Engineer: How does a minibinder hold a surface where exposed aromatic rings lie among charged side chains? That is the problem on this methylated-DNA--[protein]-cysteine S-methyltransferase from Chloroflexota.

The target sequence: MTRDLYRIATTPIGWIGLIWSDAGLKRSTLPLSTYFQAVCDLKLDGKYDEAGENDPYFMNISGYLEDYVSGINPNRKPVLDIVGTDFQTAVWRVTASISYGTTQSYSWVAGRIGKPNSFRAVGQALKANPVPIFVPCHRVISSSKGLGGYVGTSAIDTKHKLLQLEGYI

The 79-residue starting binder: MRIEAIDADPDTAGSDAAAFYRRLGADPDDPLAVREALVFLDLKYGGKRRYRVISEDAPDPEEVTPEQIEAFARYFERQ

The predicted pose of the binder on its target:
Amino acid sequence: MTRDLYRIATTPIGWIGLIWSDAGLKRSTLPLSTYFQAVCDLKLDGKYDEAGENDPYFMNISGYLEDYVSGINPNRKPVLDIVGTDFQTAVWRVTASISYGTTQSYSWVAGRIGKPNSFRAVGQALKANPVPIFVPCHRVISSSKGLGGYVGTSAIDTKHKLLQLEGYI
Amino acid sequence: MRIEAIDADPDTAGSDAAAFYRRLGADPDDPLAVREALVFLDLKYGGKRRYRVISEDAPDPEEVTPEQIEAFARYFERQ
């Protein structure tokens, strides 16, 4: 049985850890400040082999990330191999439909999945997103407005940076 | 300084550490970089290997214990 692979992508916005199977991308990290931080964030625990730099799947993901970081809306999304509850999966699918450079509210996502009273649960599902950037949870913001929400967390700083890169801010 | 695996092929640990230092842009003689490499190897191999650090100043190196590697990991988590 082929083991899942990992590798750290080096990008101008940081190091991004990636884990994938034969079926697609299983996990990514947010951009992190060092290679070591990205390794730690993947929580490898002996489960994954390191892919070579010329691995075809890694080269495809790197190309996607290169376009994304350059402010180019990538034209081909990698295939995902993510697992979640039915609720999480519905949230992630709706979130994946939010266009590059735009945002939607938590309430909008709740309405789109047919559960308009579930906006807090939507927030929890987005925190559990296994593949940030690829399922663009950073495009979901508070309807009271963008940057006035939560102060003092690195997740908020990363959300701001990704929205800025996309030209929303 | 170099890292050897005690209960596995010692050359593999050295090769993995060298690749890690190159990717980190780190000096393999920096004690913090060595500690990061030990945490990396521990993660990569799931805590199933034992290591020692070889240096010119310590001809009888002792095993780096799992407790020490865990302490290094906790230190780096707080950074």
């Amino acid at each position: 049985m082929t083991r899942d692979l990992y590798r750290i992508a080096t990008t101008p916005i940081g190091w991004i850890g990636l884990i994938w199977s034969d079926a697609g991308l299983k996990r990514s990290t947010l951009p992190l400040s060092t290679y070591f931080q990205a390794v730690c964030d993947l929580k490898l625990d002996g489960k994954y082999d390191e892919a070579g730099e010329n691995d075809p799947y890694f080269m495809n993901i790197s190309g996607y990330l290169e376009d994304y970081v350059s402010g180019i809306n990538p034209n081909r999304k990698p295939v995902l191999d993510i697992v979640g509850t039915d609720f999480q999966t519905a949230v992630w699918r709706v979130t994946a439909s939010i266009s590059y450079g735009t945002t939607q509210s938590y309430s909008w996502v709740a309405g789109r999945i047919g559960k308009p009273n579930s906006f807090r649960a939507v927030g929890q599902a987005l925190k559990a997103n296994p593949v940030p950037i690829f399922v663009p949870c950073h495009r979901v913001i508070s309807s009271s407005k963008g940057l006035g929400g939560y102060v003092g967390t690195s997740a908020i700083d990363t959300k701001h940076k990704l929205l800025q890169l996309e030209g929303y801010i | 300084m170099r890292i050897e695996a005690i209960d596995a092929d010692p050359d593999t640990a050295g090769s993995d550490a060298a690749a890690f230092y190159r990717r980190l842009g780190a000096d393999p003689d920096d004690p913090l970089a060595v500690r990061e490499a030990l945490v990396f190897l521990d993660l990569k191999y799931g805590g199933k290997r034992r290591y020692r650090v070889i240096s010119e100043d310590a001809p009888d190196p002792e095993e780096v214990t799992p407790e020490q590697i865990e302490a290094f990991a906790r230190y780096f988590e707080r950074q």

Analyst: Every structure and effect on binding here is a computed estimate, not a measurement. The target offers a helix bearing Tyr35, Phe36, Val39 and Cys40, a loop with Asp45, Gly46 and Glu50, and a strand including Arg7.

Engineer: Does mutating binder Tyr45 to His, in helix 2, sacrifice binding strength?

Analyst: Yes, predicted strength falls sharply. Tyr45 only grazes target Gly46, yet with the smaller, more polar histidine the binder cannot be placed reliably. So faint a contact doesn't explain the loss.

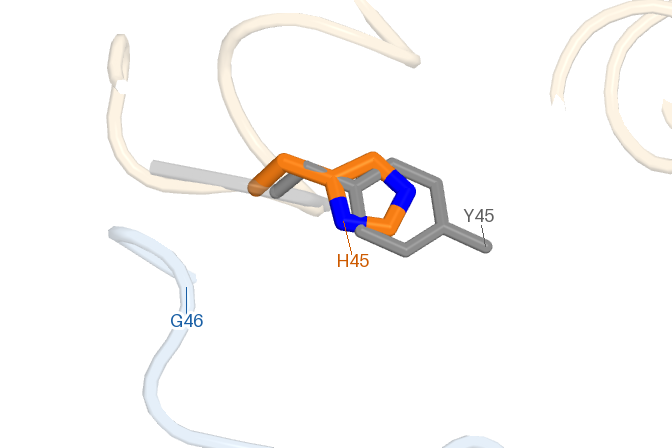
Binder Tyr45 to His beside target Gly46, with the old side chain gray, the new one orange and target residues blue. The close-ups each come from a single predicted structure, whose polar contacts are dashed; a bond that most other predictions lack is treated as absent in the text.

Engineer: Does combining Leu24 to Ser, Glu36 to Ala, Lys44 to Gln and Gly46 to Ala weaken or strengthen the binder's association?

Analyst: It is predicted to weaken it greatly. Binder Glu36 rests on target Phe36, a contact alanine might not reach. The other three only brush the target: Leu24 at its aromatic pair, Lys44 and Gly46 around its loop. The variant's pose is uncertain, and no single mutation can be blamed.

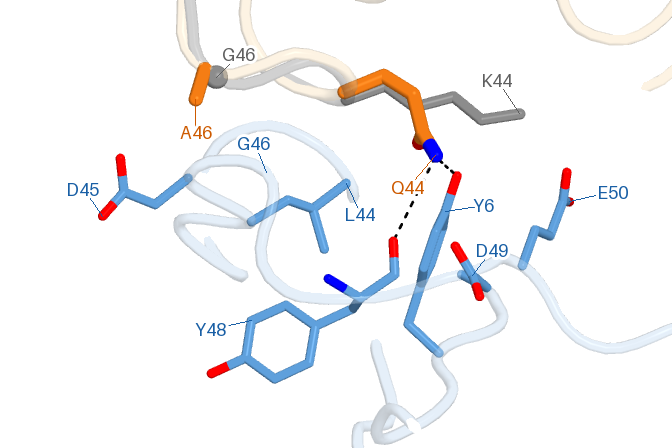
Binder Lys44 to Gln and Gly46 to Ala, near target Tyr6, Leu44, Asp45, Gly46 and Glu50.

Engineer: Is binding diminished with Val39 to Ile, in the binder's second helix?

Analyst: Yes, predicted binding is diminished. Valine sits against target Phe36, while isoleucine leaves the docking in doubt. Both are hydrophobic and beta-branched, so there may be no room for the extra carbon.

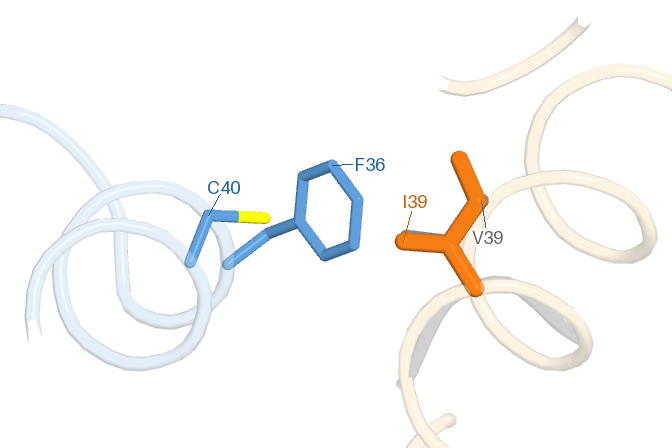
Binder Val39 to Ile, with target Phe36 and Cys40.

Engineer: Would the binder bind better or worse after Arg23 to Trp, Phe40 to Tyr, Lys44 to Leu and Phe76 to Tyr?

Analyst: Much worse, by prediction. Arg23, in helix 1, lies against target Tyr35, hydrogen-bonds to it and forms a salt bridge with target Glu50, despite the like charge of target Arg7 nearby. Tryptophan cannot supply that bridge. Binder Phe40 and Phe76 cover target Val39 and Phe36 respectively, where added hydroxyls might be costly to bury. No dependable pose emerges to separate these possibilities.

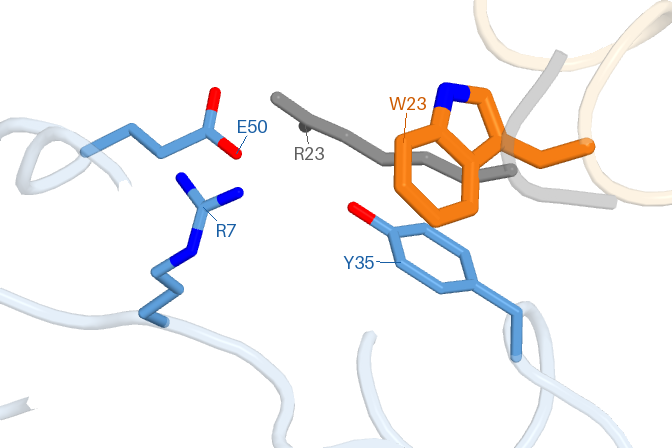
Binder Arg23 to Trp, with target Arg7, Tyr35 and Glu50.

Engineer: How would Glu36 to Phe, in helix 2, change the binder's engagement with the target?

Analyst: It weakens predicted engagement severely. Glutamate lies against target Phe36, so ring stacking sounds attractive, but no convincing complex forms. Binder Phe20, Val39 and Phe76 already surround that target ring, and another rigid side chain may crowd them.

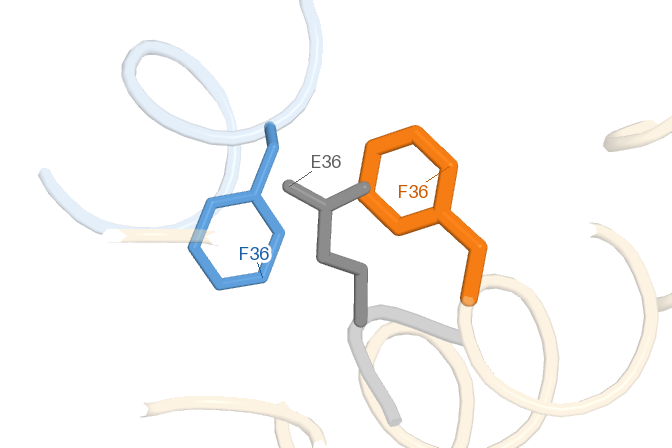
Binder Glu36 to Phe, with target Phe36.

Engineer: Do Phe20 to Thr, Arg23 to Lys, Lys44 to Arg and Phe76 to Tyr together cost binding strength?

Analyst: Yes, a great deal in the prediction. Binder Phe20, in helix 1, spans target Tyr35 and Phe36, which threonine is probably too small to do. Lysine keeps Arg23's charge but lacks its flat, hydrogen-bonding guanidinium group. With four mutations and an unreliable pose, these are only suspects.

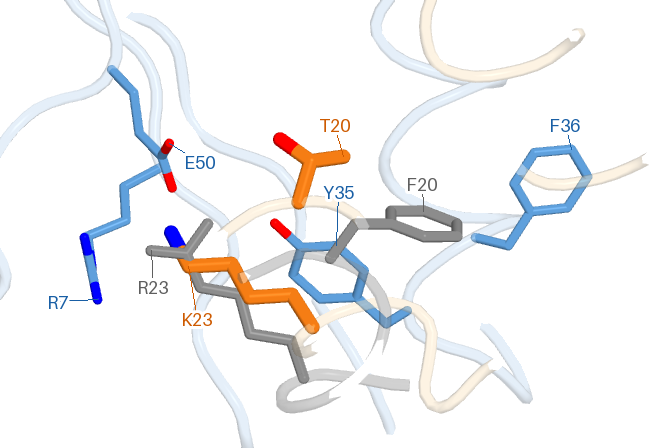
Binder Arg23 to Lys and Phe20 to Thr, overlaid on the earlier pose, with target Arg7, Tyr35, Phe36 and Glu50.

Engineer: Does the design with Leu24 to Met, Phe40 to Trp, Leu43 to Met and Phe76 to Asn associate more weakly or more strongly?

Analyst: Far more weakly, it is predicted. Binder Leu43 nestles against target Cys40, its backbone hydrogen-bonding to that of target Asp45 and Gly46. Methionine could keep those bonds but has a different shape. Tryptophan adds bulk by target Val39, and asparagine removes a ring beside target Phe36. Any of these might explain why the binder finds no clear seat.

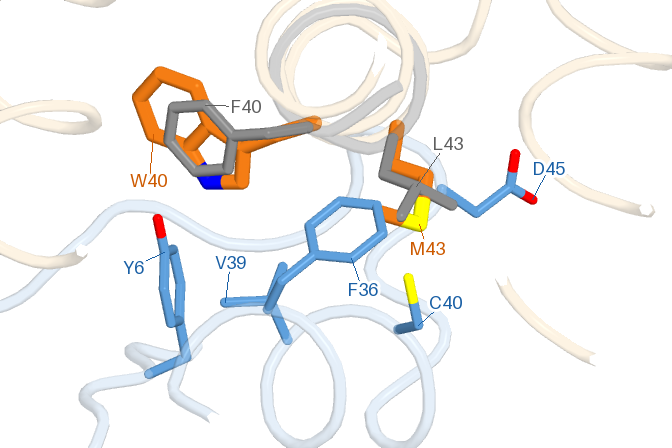
Binder Leu43 to Met and Phe40 to Trp, with target Tyr6, Phe36, Val39, Cys40 and Asp45.

Engineer: Is binding diminished in the Glu36 to Gln variant?

Analyst: No, predicted binding is enhanced, and this becomes the running best. Both side chains lie against target Phe36. Glutamine keeps glutamate's size without its charge, so it is probably cheaper to shield from water, and it is less bulky than phenylalanine.

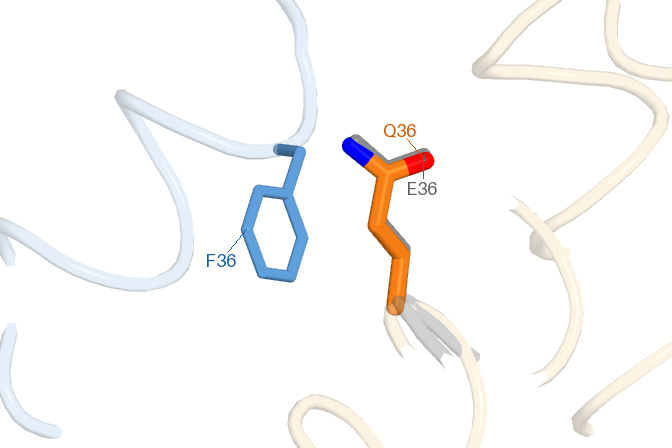
Binder Glu36 to Gln, with target Phe36.

Engineer: From there, would it bind better or worse after Gln36 to Arg?

Analyst: Worse, the prediction suggests, so glutamine stays. Arginine still touches target Phe36 but brings extra length and a charge. Since glutamine outdoes both charged residues and phenylalanine, the position seems to favor something neutral and modest in size.

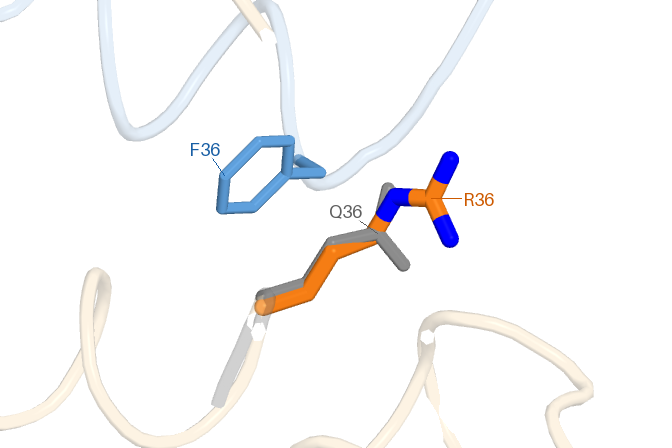
Binder Gln36 to Arg, with target Phe36.

Engineer: How would Leu24 to Ala, in helix 1, change engagement?

Analyst: It greatly strengthens predicted engagement, and alanine joins Gln36 in the running best. Leucine only skims target Tyr35 and Phe36, whereas alanine settles against Tyr35. The smaller side chain may let the helix approach more closely. The earlier serine is small too, but it is polar and comes with three other mutations.

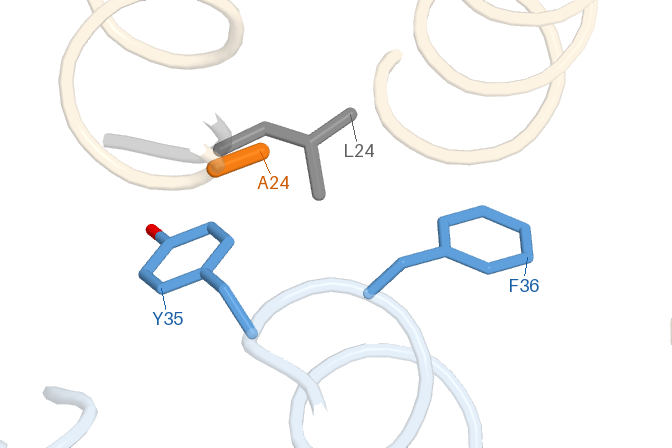
Binder Leu24 to Ala, with target Tyr35 and Phe36.

Engineer: Does Leu32 to Glu, in the binder's second helix, sacrifice strength?

Analyst: No, predicted strength is about the same. Neither residue makes lasting contact with the target, which may be why the charge is tolerated. The running best keeps leucine.

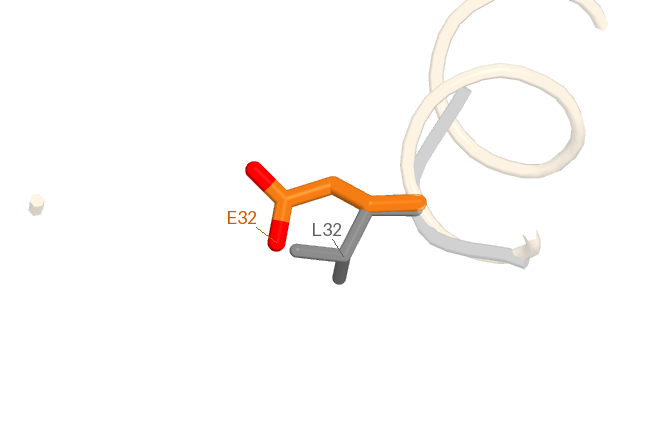
Binder Leu32 to Glu, with no target residue close enough to draw.

Engineer: Do Ala19 to Ser, Leu32 to Glu, Pro61 to Gly and Gln68 to Ile together weaken or strengthen the association?

Analyst: They are predicted to strengthen it, and all four enter the running best. They lie in helix 1, helix 2, a loop and helix 3 respectively, none steadily touching the target before or after. However, binder Arg23 gains a hydrogen bond to the backbone of target Ile8, so the effect may be indirect. Glu32 alone changes little, and the credit cannot be assigned.

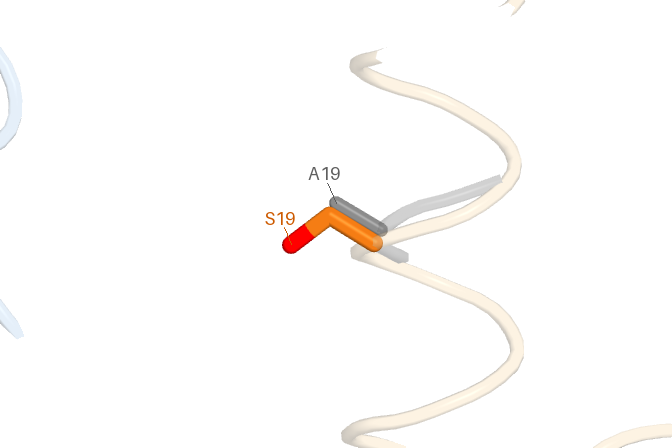
Binder Ala19 to Ser, with no target residue close enough to draw.

Engineer: Is binding diminished with Phe20 to Lys, Arg23 to Ser, Gln36 to His and Tyr45 to Gln?

Analyst: Yes, heavily in the prediction. In the running best, Arg23 lies against target Tyr35 and hydrogen-bonds to target Thr10 and the Ile8 backbone, a span serine is unlikely to match. Lysine puts a charge where Phe20 covers the target's aromatic pair. The other two alter contacts with target Phe36 and Gly46, and the pose is too uncertain to apportion the loss.

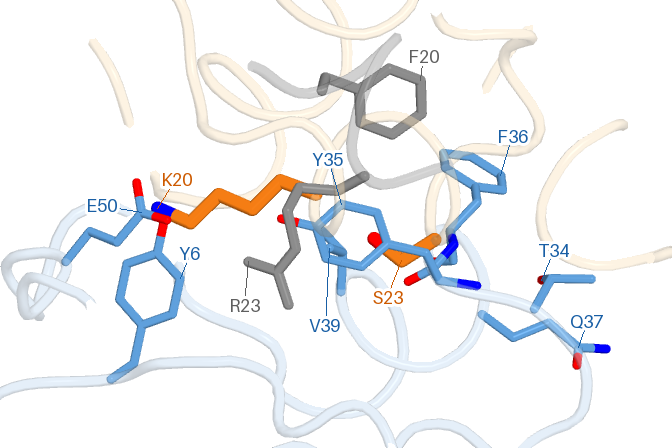
Binder Arg23 to Ser and Phe20 to Lys, overlaid on the earlier pose, near target Tyr35, Phe36, Val39 and Glu50.

Engineer: Would it bind better or worse after Phe20 to Leu, Gln36 to Glu, Leu43 to Phe and Lys44 to Leu?

Analyst: Far worse is the expectation. Binder Lys44 now forms a salt bridge with target Glu50, which leucine cannot. Leu43 fits against target Val39 and Cys40, where a ring may be too large. Position 20 loses its ring, and position 36 reverts to the less favored glutamate. No trustworthy pose remains to show which matters most.

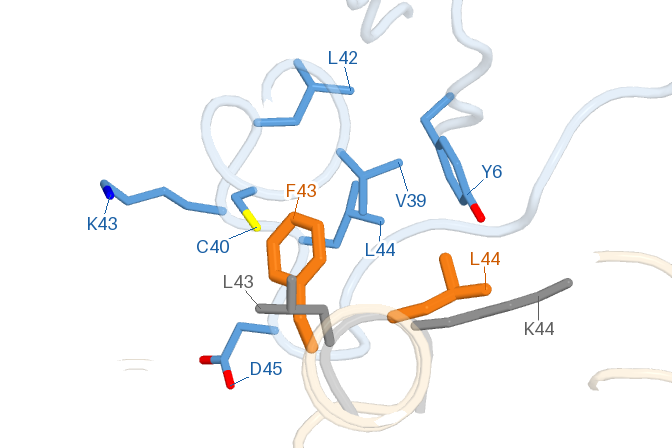
Binder Leu43 to Phe and Lys44 to Leu, overlaid on the earlier pose, near target Tyr6, Val39, Cys40 and Asp45.

Engineer: How would Arg23 to Ser, Ala24 to Arg, Lys44 to Arg and Gly46 to Pro change engagement?

Analyst: They weaken predicted engagement drastically, leaving the binder's placement unresolved. Serine probably forfeits Arg23's hydrogen bonds, and arginine puts bulk where Ala24 meets target Tyr35. Arg44 keeps the charge, but proline restricts a binder loop that passes target Asp45 and Gly46. Their separate effects are unknown.

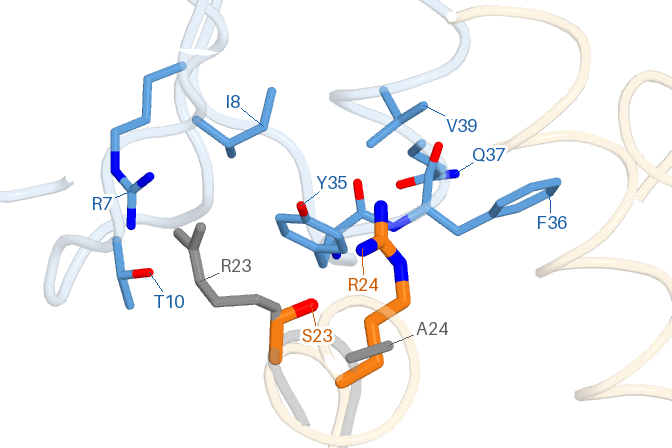
Binder Arg23 to Ser and Ala24 to Arg, overlaid on the earlier pose, near target Arg7, Ile8, Thr10, Tyr35 and Phe36.

Engineer: Which design is best overall, and what does this target want?

Analyst: The one carrying Ser19, Ala24, Glu32, Gln36, Gly61 and Ile68, with a confidently modelled interface and far better predicted binding than the start.

Its sequence: MRIEAIDADPDTAGSDAASFYRRAGADPDDPEAVRQALVFLDLKYGGKRRYRVISEDAPDGEEVTPEIIEAFARYFERQ

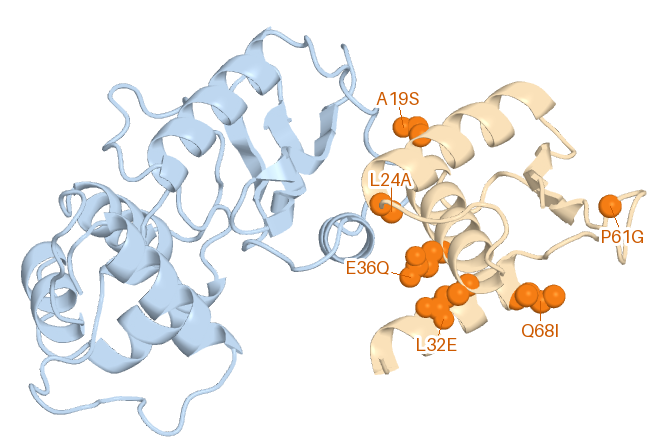
The whole final complex, target pale blue and binder pale orange, with side chains that differ from the start as orange spheres.

Analyst: The predictions favor a close hydrophobic fit along the target helix: binder Phe20 across its Tyr35 and Phe36, Val39 and Phe76 against its Phe36, Phe40 against its Val39, and Leu43 against its Val39 and Cys40. Polar anchors complete the fit, with Leu43's backbone bonding to the target loop, Arg23 reaching target Ile8 and Thr10, and Lys44 pairing with target Glu50. Most of these positions change only in groups, so their individual needs are inferred.

Single mutations give the clearest guidance. The predictions favor small alanine at binder position 24 and neutral glutamine at 36, while keeping Val39 and Tyr45. They argue against histidine at 45, extra bulk at 24 or 39, and a charge or a phenyl ring at 36.